Client: My minibinder covers a largely nonpolar patch, a helix and nearby loops, on a DUF4440 domain-containing protein from Cytophagales.

Target: MPTTATSIRDEIRRANDTFEASFARGDSAAIARLYTDGGVVLPTGMEPIQGTAGIQAFWQGAMEMGIKQVKLKTREVEELEDTAIELGNYTLFAGNGQQIDQGKYMVVWKEQGGHWKLHQDIWNTNIPAAS

Starting binder: SLEQLRRIVKEKIRQLAERLGKEEDVEELNRKADEEFAKLDDEPRPYNVEIKIGGKAHKFMDFPDEDGNYSKGAFIFSIPADNVLSVKVRPVKN

The predicted pose of the binder on its target:
Amino acid sequence: MPTTATSIRDEIRRANDTFEASFARGDSAAIARLYTDGGVVLPTGMEPIQGTAGIQAFWQGAMEMGIKQVKLKTREVEELEDTAIELGNYTLFAGNGQQIDQGKYMVVWKEQGGHWKLHQDIWNTNIPAAS
Amino acid sequence: SLEQLRRIVKEKIRQLAERLGKEEDVEELNRKADEEFAKLDDEPRPYNVEIKIGGKAHKFMDFPDEDGNYSKGAFIFSIPADNVLSVKVRPVKN
Repeated sequence: MPTTATSIRDEIRRANDTFEASFARGDSAAIARLYTDGGVVLPTGMEPIQGTAGIQAFWQGAMEMGIKQVKLKTREVEELEDTAIELGNYTLFAGNGQQIDQGKYMVVWKEQGGHWKLHQDIWNTNIPAAS
Repeated sequence: SLEQLRRIVKEKIRQLAERLGKEEDVEELNRKADEEFAKLDDEPRPYNVEIKIGGKAHKFMDFPDEDGNYSKGAFIFSIPADNVLSVKVRPVKN
């Protein structure tokens, strides 16, 4: 169906703004709602975590571990019919404002219920492992 | 099971100590890990783990599978900390 003149890139930025704001206030439920019902996160060193409850628990754990702020920067977006692929960079900050990680991500976006949502979300750090 | 997670934590302690040249700290950290696990119930759930060694706090998270089995986790990040050795194992709130 026809929608407003909002572009996929505007919708992605809006969702990423919500992600950042929800993270800053500790609202893991709000973050989980940004994903599709069958959404998955693909963290390093873990099996995939699929579904709203698991995704909420993952981001809740990240908050409790001391990550207090996430900054997301979209680099590229490629739209193909009902799918969009976002490439971007992330930065993580602790409660004292210290940067604790920096890396890149790829998100497959899907439309669900008239809204673009995160469907597959993978990232990894740019910080080299200590030898 | 929590027994599996305990073994994972001890292996992470050994790996960190070896990488940092702090092998003399392993016995104390293993004892602290055992103290932490003694406080936990048997319910499988996601856990956050913090190991303080070498002036840093090293953190990872582990999720159990459907059978309650934990797998290897990877450290998500490390931050500067004091030189007090410690192990913390905490259930993820929810």

Consultant: All structures and binding effects here are computed, not measured. Each round mutates the reference, meaning the best design so far.

Client: Round 1 pairs M61I and F77R. Binder M61, on strand 2, touches target F58, G61 and M65; F77, on strand 3, touches target M65, I67 and I100. How does it fare?

Consultant: Far worse, with no reliable pose predicted. Branching or added charge may disrupt these greasy contacts.

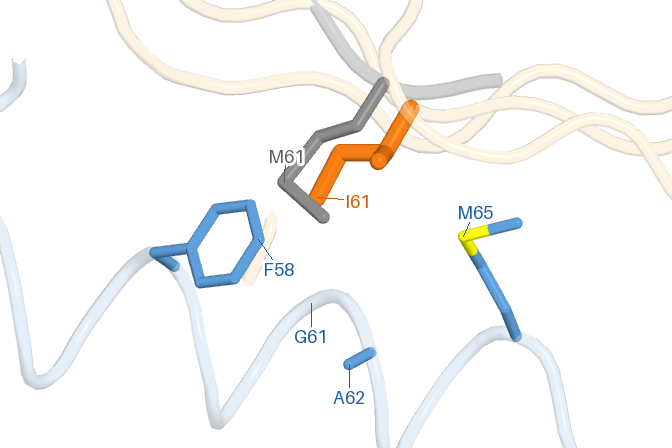
M61I near target F58, G61 and M65, with the old side chain gray, the new orange and target residues blue. Each close-up shows one of several predicted models, with close polar atoms joined by dashes; only those that persist from model to model count as bonds in the text.

Client: Round 2 combines M61K with F63A, removing a loop ring that rests on target M46, I49, A57 and F58. What happens to the bound state?

Consultant: It is predicted to be greatly destabilised, leaving the pose uncertain. Lysine probably buries a charge, while alanine leaves a gap.

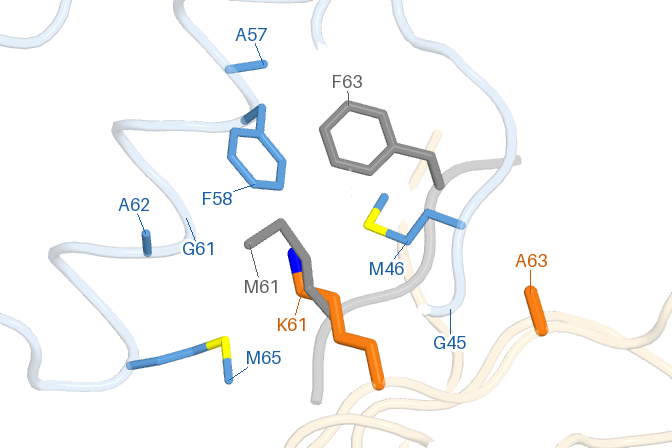
M61K and F63A near target M46, F58 and M65.

Client: Round 3 joins F63N to A74M, on strand 3 against target T44. Is this a stronger partner?

Consultant: No, a far weaker one computationally. Binder N63 reaches only target M46, and M74 merely grazes target T44, G45 and M46. Lost ring packing is a plausible cause.

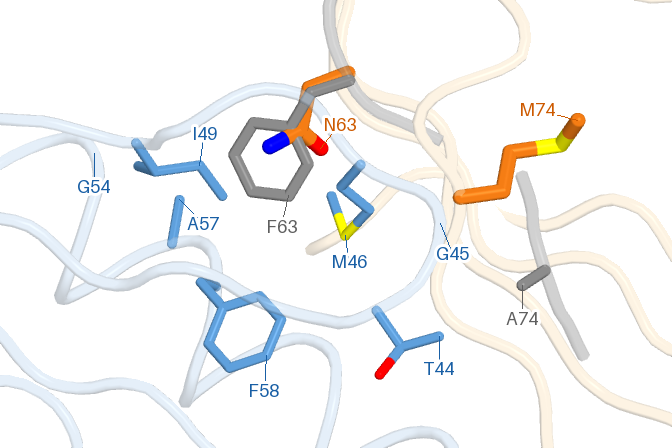
F63N and A74M near target T44, M46 and F58.

Client: Round 4 is M61D with N48Q. Binder N48, on strand 1, hydrogen-bonds to the backbone of target G61 and touches target M65. Does the hold change?

Consultant: The predicted hold is far weaker, with no dependable pose. Aspartate seems ill suited to nonpolar surroundings, though glutamine may contribute.

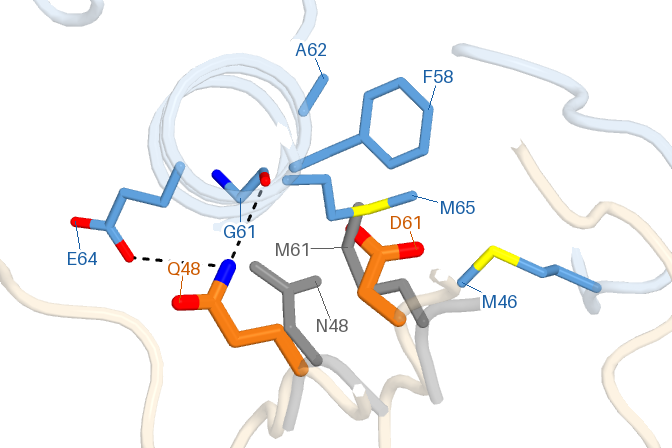
M61D and N48Q near target F58, G61 and M65.

Client: Round 5 is K59F, on strand 2. The lysine touches target M65 and hydrogen-bonds to its backbone. How does it compare?

Consultant: It is predicted to fare worse. Phenylalanine keeps the contact but cannot donate that hydrogen bond, which likely explains the drop.

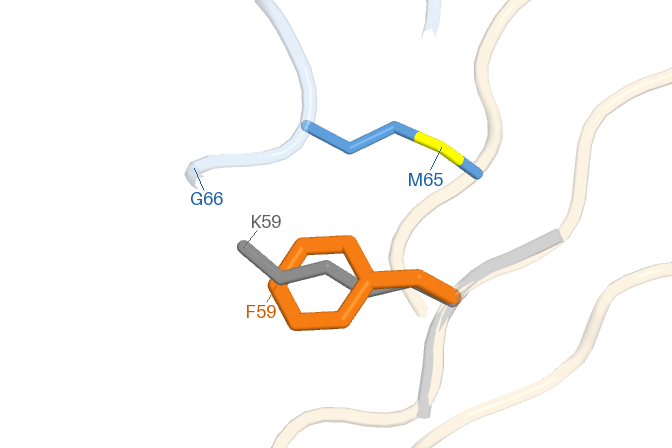
K59F beside target M65 and G66.

Client: Round 6 puts N48E next to target G61 and M65. What is the effect on the complex?

Consultant: Strong predicted destabilisation. Glutamate loses the backbone bond and lies against target M65 and E64, where the two negative charges presumably repel.

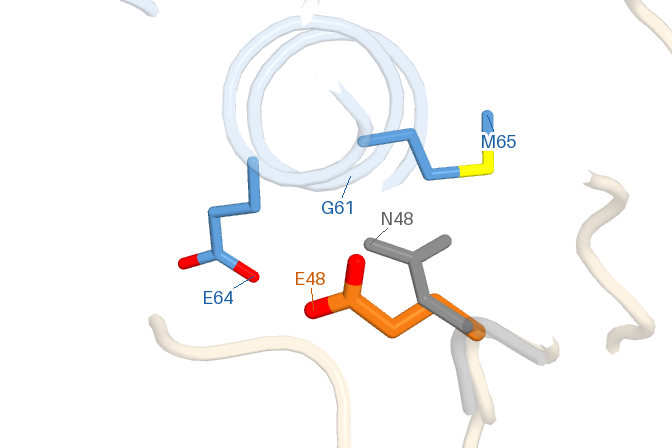
N48E beside target G61, E64 and M65.

Client: Round 7, F63S with F77N, replaces the rings on target F58 and I100. Does the target gain a stronger partner?

Consultant: No, the prediction is a far weaker one, without a trustworthy pose. Small polar groups probably cannot cover those hydrophobic surfaces.

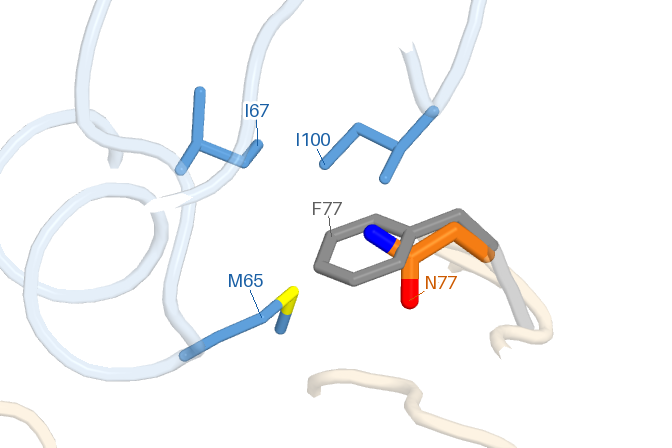
F77N, laid onto the earlier design's pose, near target M65, I67 and I100.

Client: Round 8 is V92T, in a loop against target Q60 and G61. Does it hold differently?

Consultant: Yes, it loses much of its modelled hold. Threonine retains only target G61, while binder K93 picks up target Q60. Burying a hydroxyl may be costly, but the contacts hardly explain so large a drop.

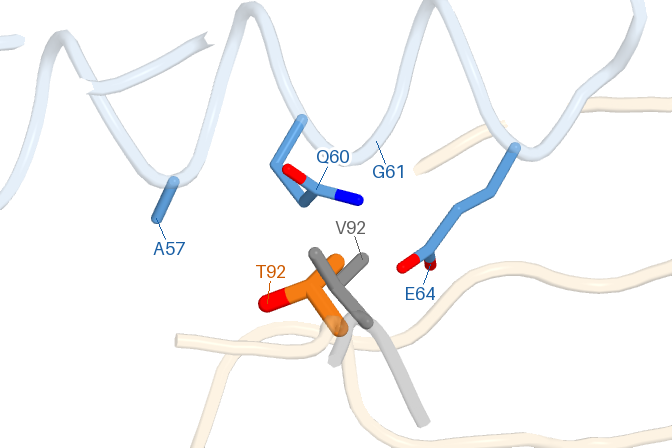
V92T beside target Q60 and G61.

Client: Round 9 is K59E, at the lysine bonded to target M65. How does that fare?

Consultant: Worse, in the prediction. The contact stays but the hydrogen bond goes, as with phenylalanine, again suggesting a donor matters. Binder R19 also leaves target A130.

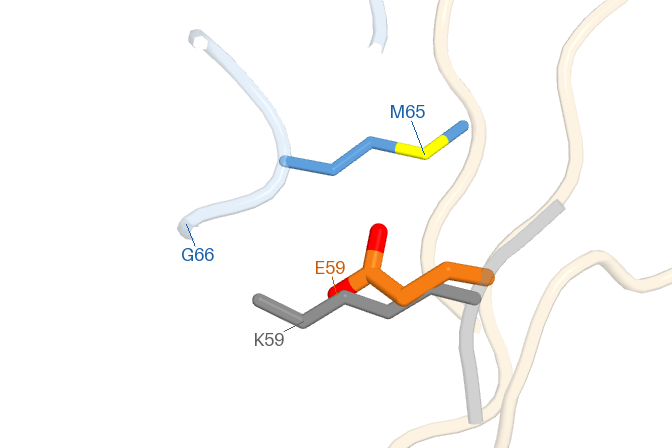
K59E beside target M65 and G66.

Client: Round 10 combines M61L and V92Y, where both original residues touch target G61. How does the bound state respond?

Consultant: It is greatly destabilised computationally, and no clear pose emerges. Tyrosine may crowd the helix, or leucine may fit poorly.

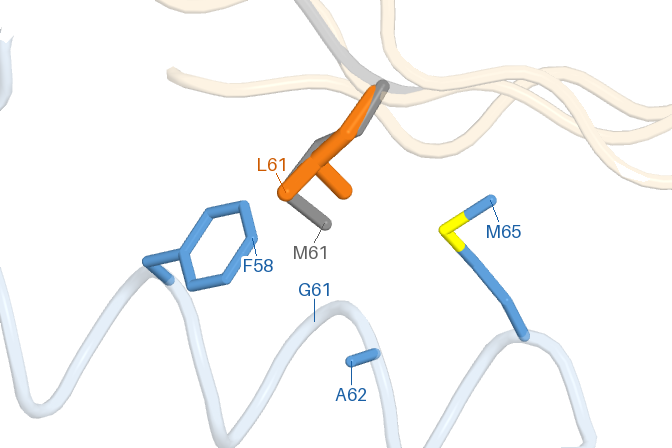
M61L near target F58, G61 and M65.

Client: Round 11 is N48I, by target G61, plus F63M, over target F58. A stronger partner?

Consultant: No, a weaker one is expected. Methionine keeps the ring's partners; isoleucine touches target G61, E64 and M65 without the hydrogen bond. Binder R90 gains a salt bridge and hydrogen bond to target E64, apparently not enough to compensate.

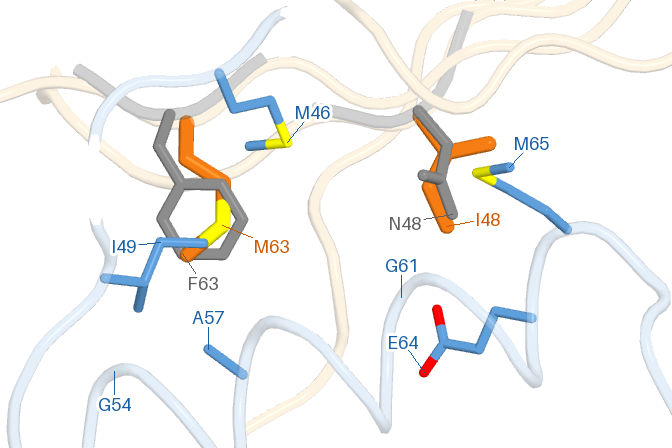
F63M and N48I near target M46, I49, E64 and M65.

Client: Round 12 is K93R. This loop lysine rests on target E64 and hydrogen-bonds to it through its backbone. Any change in hold?

Consultant: Not really; the prediction is about the same, so the reference stays. Arginine preserves both interactions and the charge. Binder R19 loses target A130, seemingly at little cost.

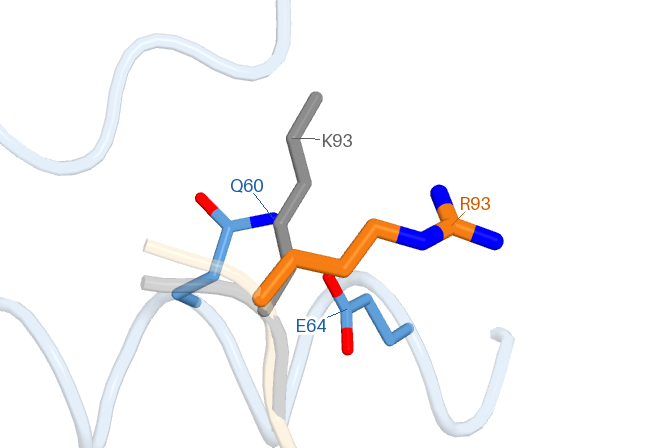
K93R beside target Q60 and E64.

Client: Round 13 is N48H, replacing the amide bonded to target G61. How does it fare?

Consultant: Better, by prediction, and it becomes the reference. Histidine touches target E64 and M65 and hydrogen-bonds to E64, probably complementing the acid that glutamate would repel. Binder R19 again loses target A130.

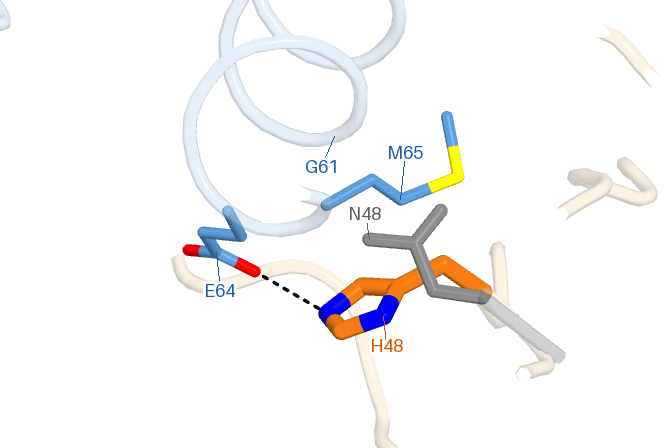
N48H beside target G61, E64 and M65.

Client: Round 14 pairs F63H, in the patch around target F58, with P80I, on strand 3, where proline skims target Q98. What becomes of the bound state?

Consultant: It is predicted to be greatly destabilised. Both positions keep their neighbours, so contacts alone don't explain it. Histidine may be too polar, or losing proline may alter the strand.

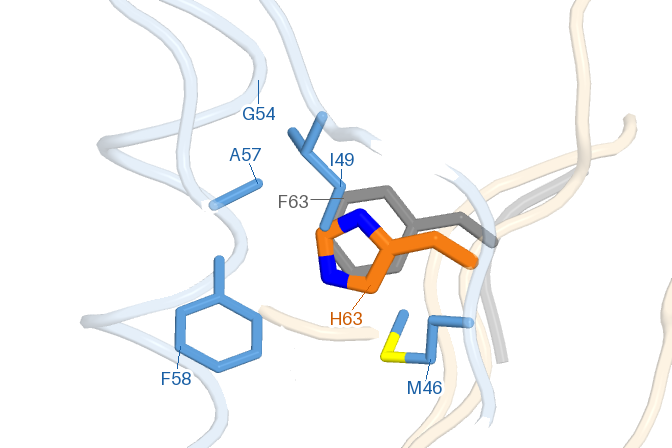
F63H near target M46, I49, A57 and F58.

Client: Round 15 brings I76M, on strand 3, and P91Y, on strand 4. The isoleucine has no consistent target contact, and the proline only brushes target E64. Is the partner stronger?

Consultant: Yes, a stronger one is predicted, and both mutations enter the reference. Binder M76 reaches target F58 and M65, while Y91 still just brushes target E64. Extra hydrophobic packing is the likely reason, though neither mutation appears alone.

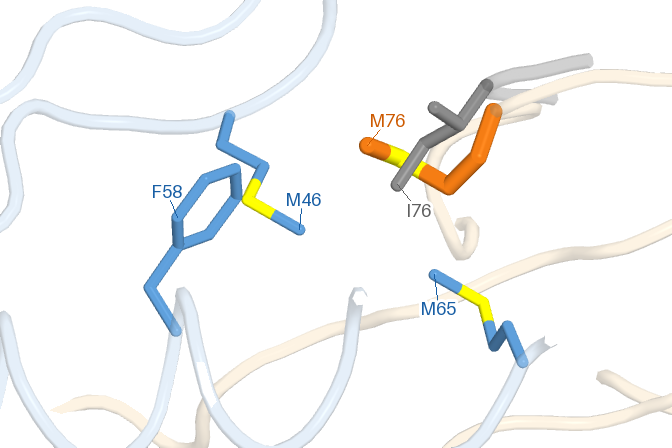
I76M near target M46, F58 and M65.

Client: Round 16 is F77P, at the ring on target M65, I67 and I100, with K93E, against target E64. Does the grip change?

Consultant: Yes, the predicted grip is far weaker. Proline touches target D101 and I127 instead, and nearby contacts rearrange. Binder E93 keeps its backbone bond but puts like charges together. Both mutations plausibly hurt.

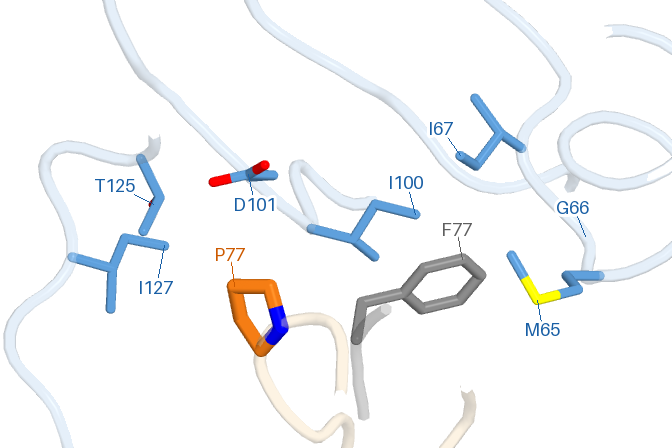
F77P near target M65, I67, I100, D101 and I127.

Client: Round 17 is M61L alone. The methionine now touches target M46, F58, G61 and M65. How does it compare?

Consultant: Far worse in the prediction. Leucine misses target M46, and binder F63 loses target G54. Methionine's unbranched reach seems to matter beyond simple hydrophobicity.

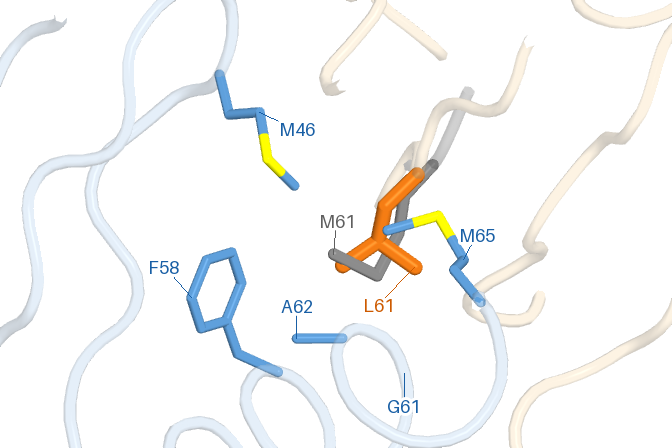
M61L near target M46, F58, G61 and M65.

Client: Which design is best overall?

Consultant: The one carrying N48H, I76M and P91Y, predicted to bind far better than the start, with a confidently modelled interface.

Final binder: SLEQLRRIVKEKIRQLAERLGKEEDVEELNRKADEEFAKLDDEPRPYHVEIKIGGKAHKFMDFPDEDGNYSKGAFMFSIPADNVLSVKVRYVKN

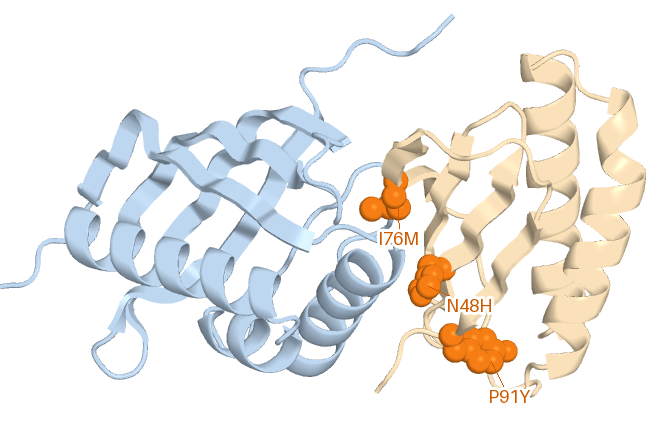
The final complex, with the target pale blue, the binder pale orange and the mutated side chains as orange spheres.

Client: What does this target want from a binder?

Consultant: The predictions favor a hydrophobic centre: binder M61 and M76 against target F58 and M65, F63 over target M46, I49 and F58, and F77 on target M65, I67 and I100. Support for M76 and both rings comes only from paired mutations.

At the rim, they favor binder H48 bonding to target E64, K59 donating to the backbone of target M65, valine at binder 92 against the helix, and lysine or arginine at binder 93. They argue against acids near target E64, polar or shrunken residues in the centre, and even the conservative-looking M61L and V92T.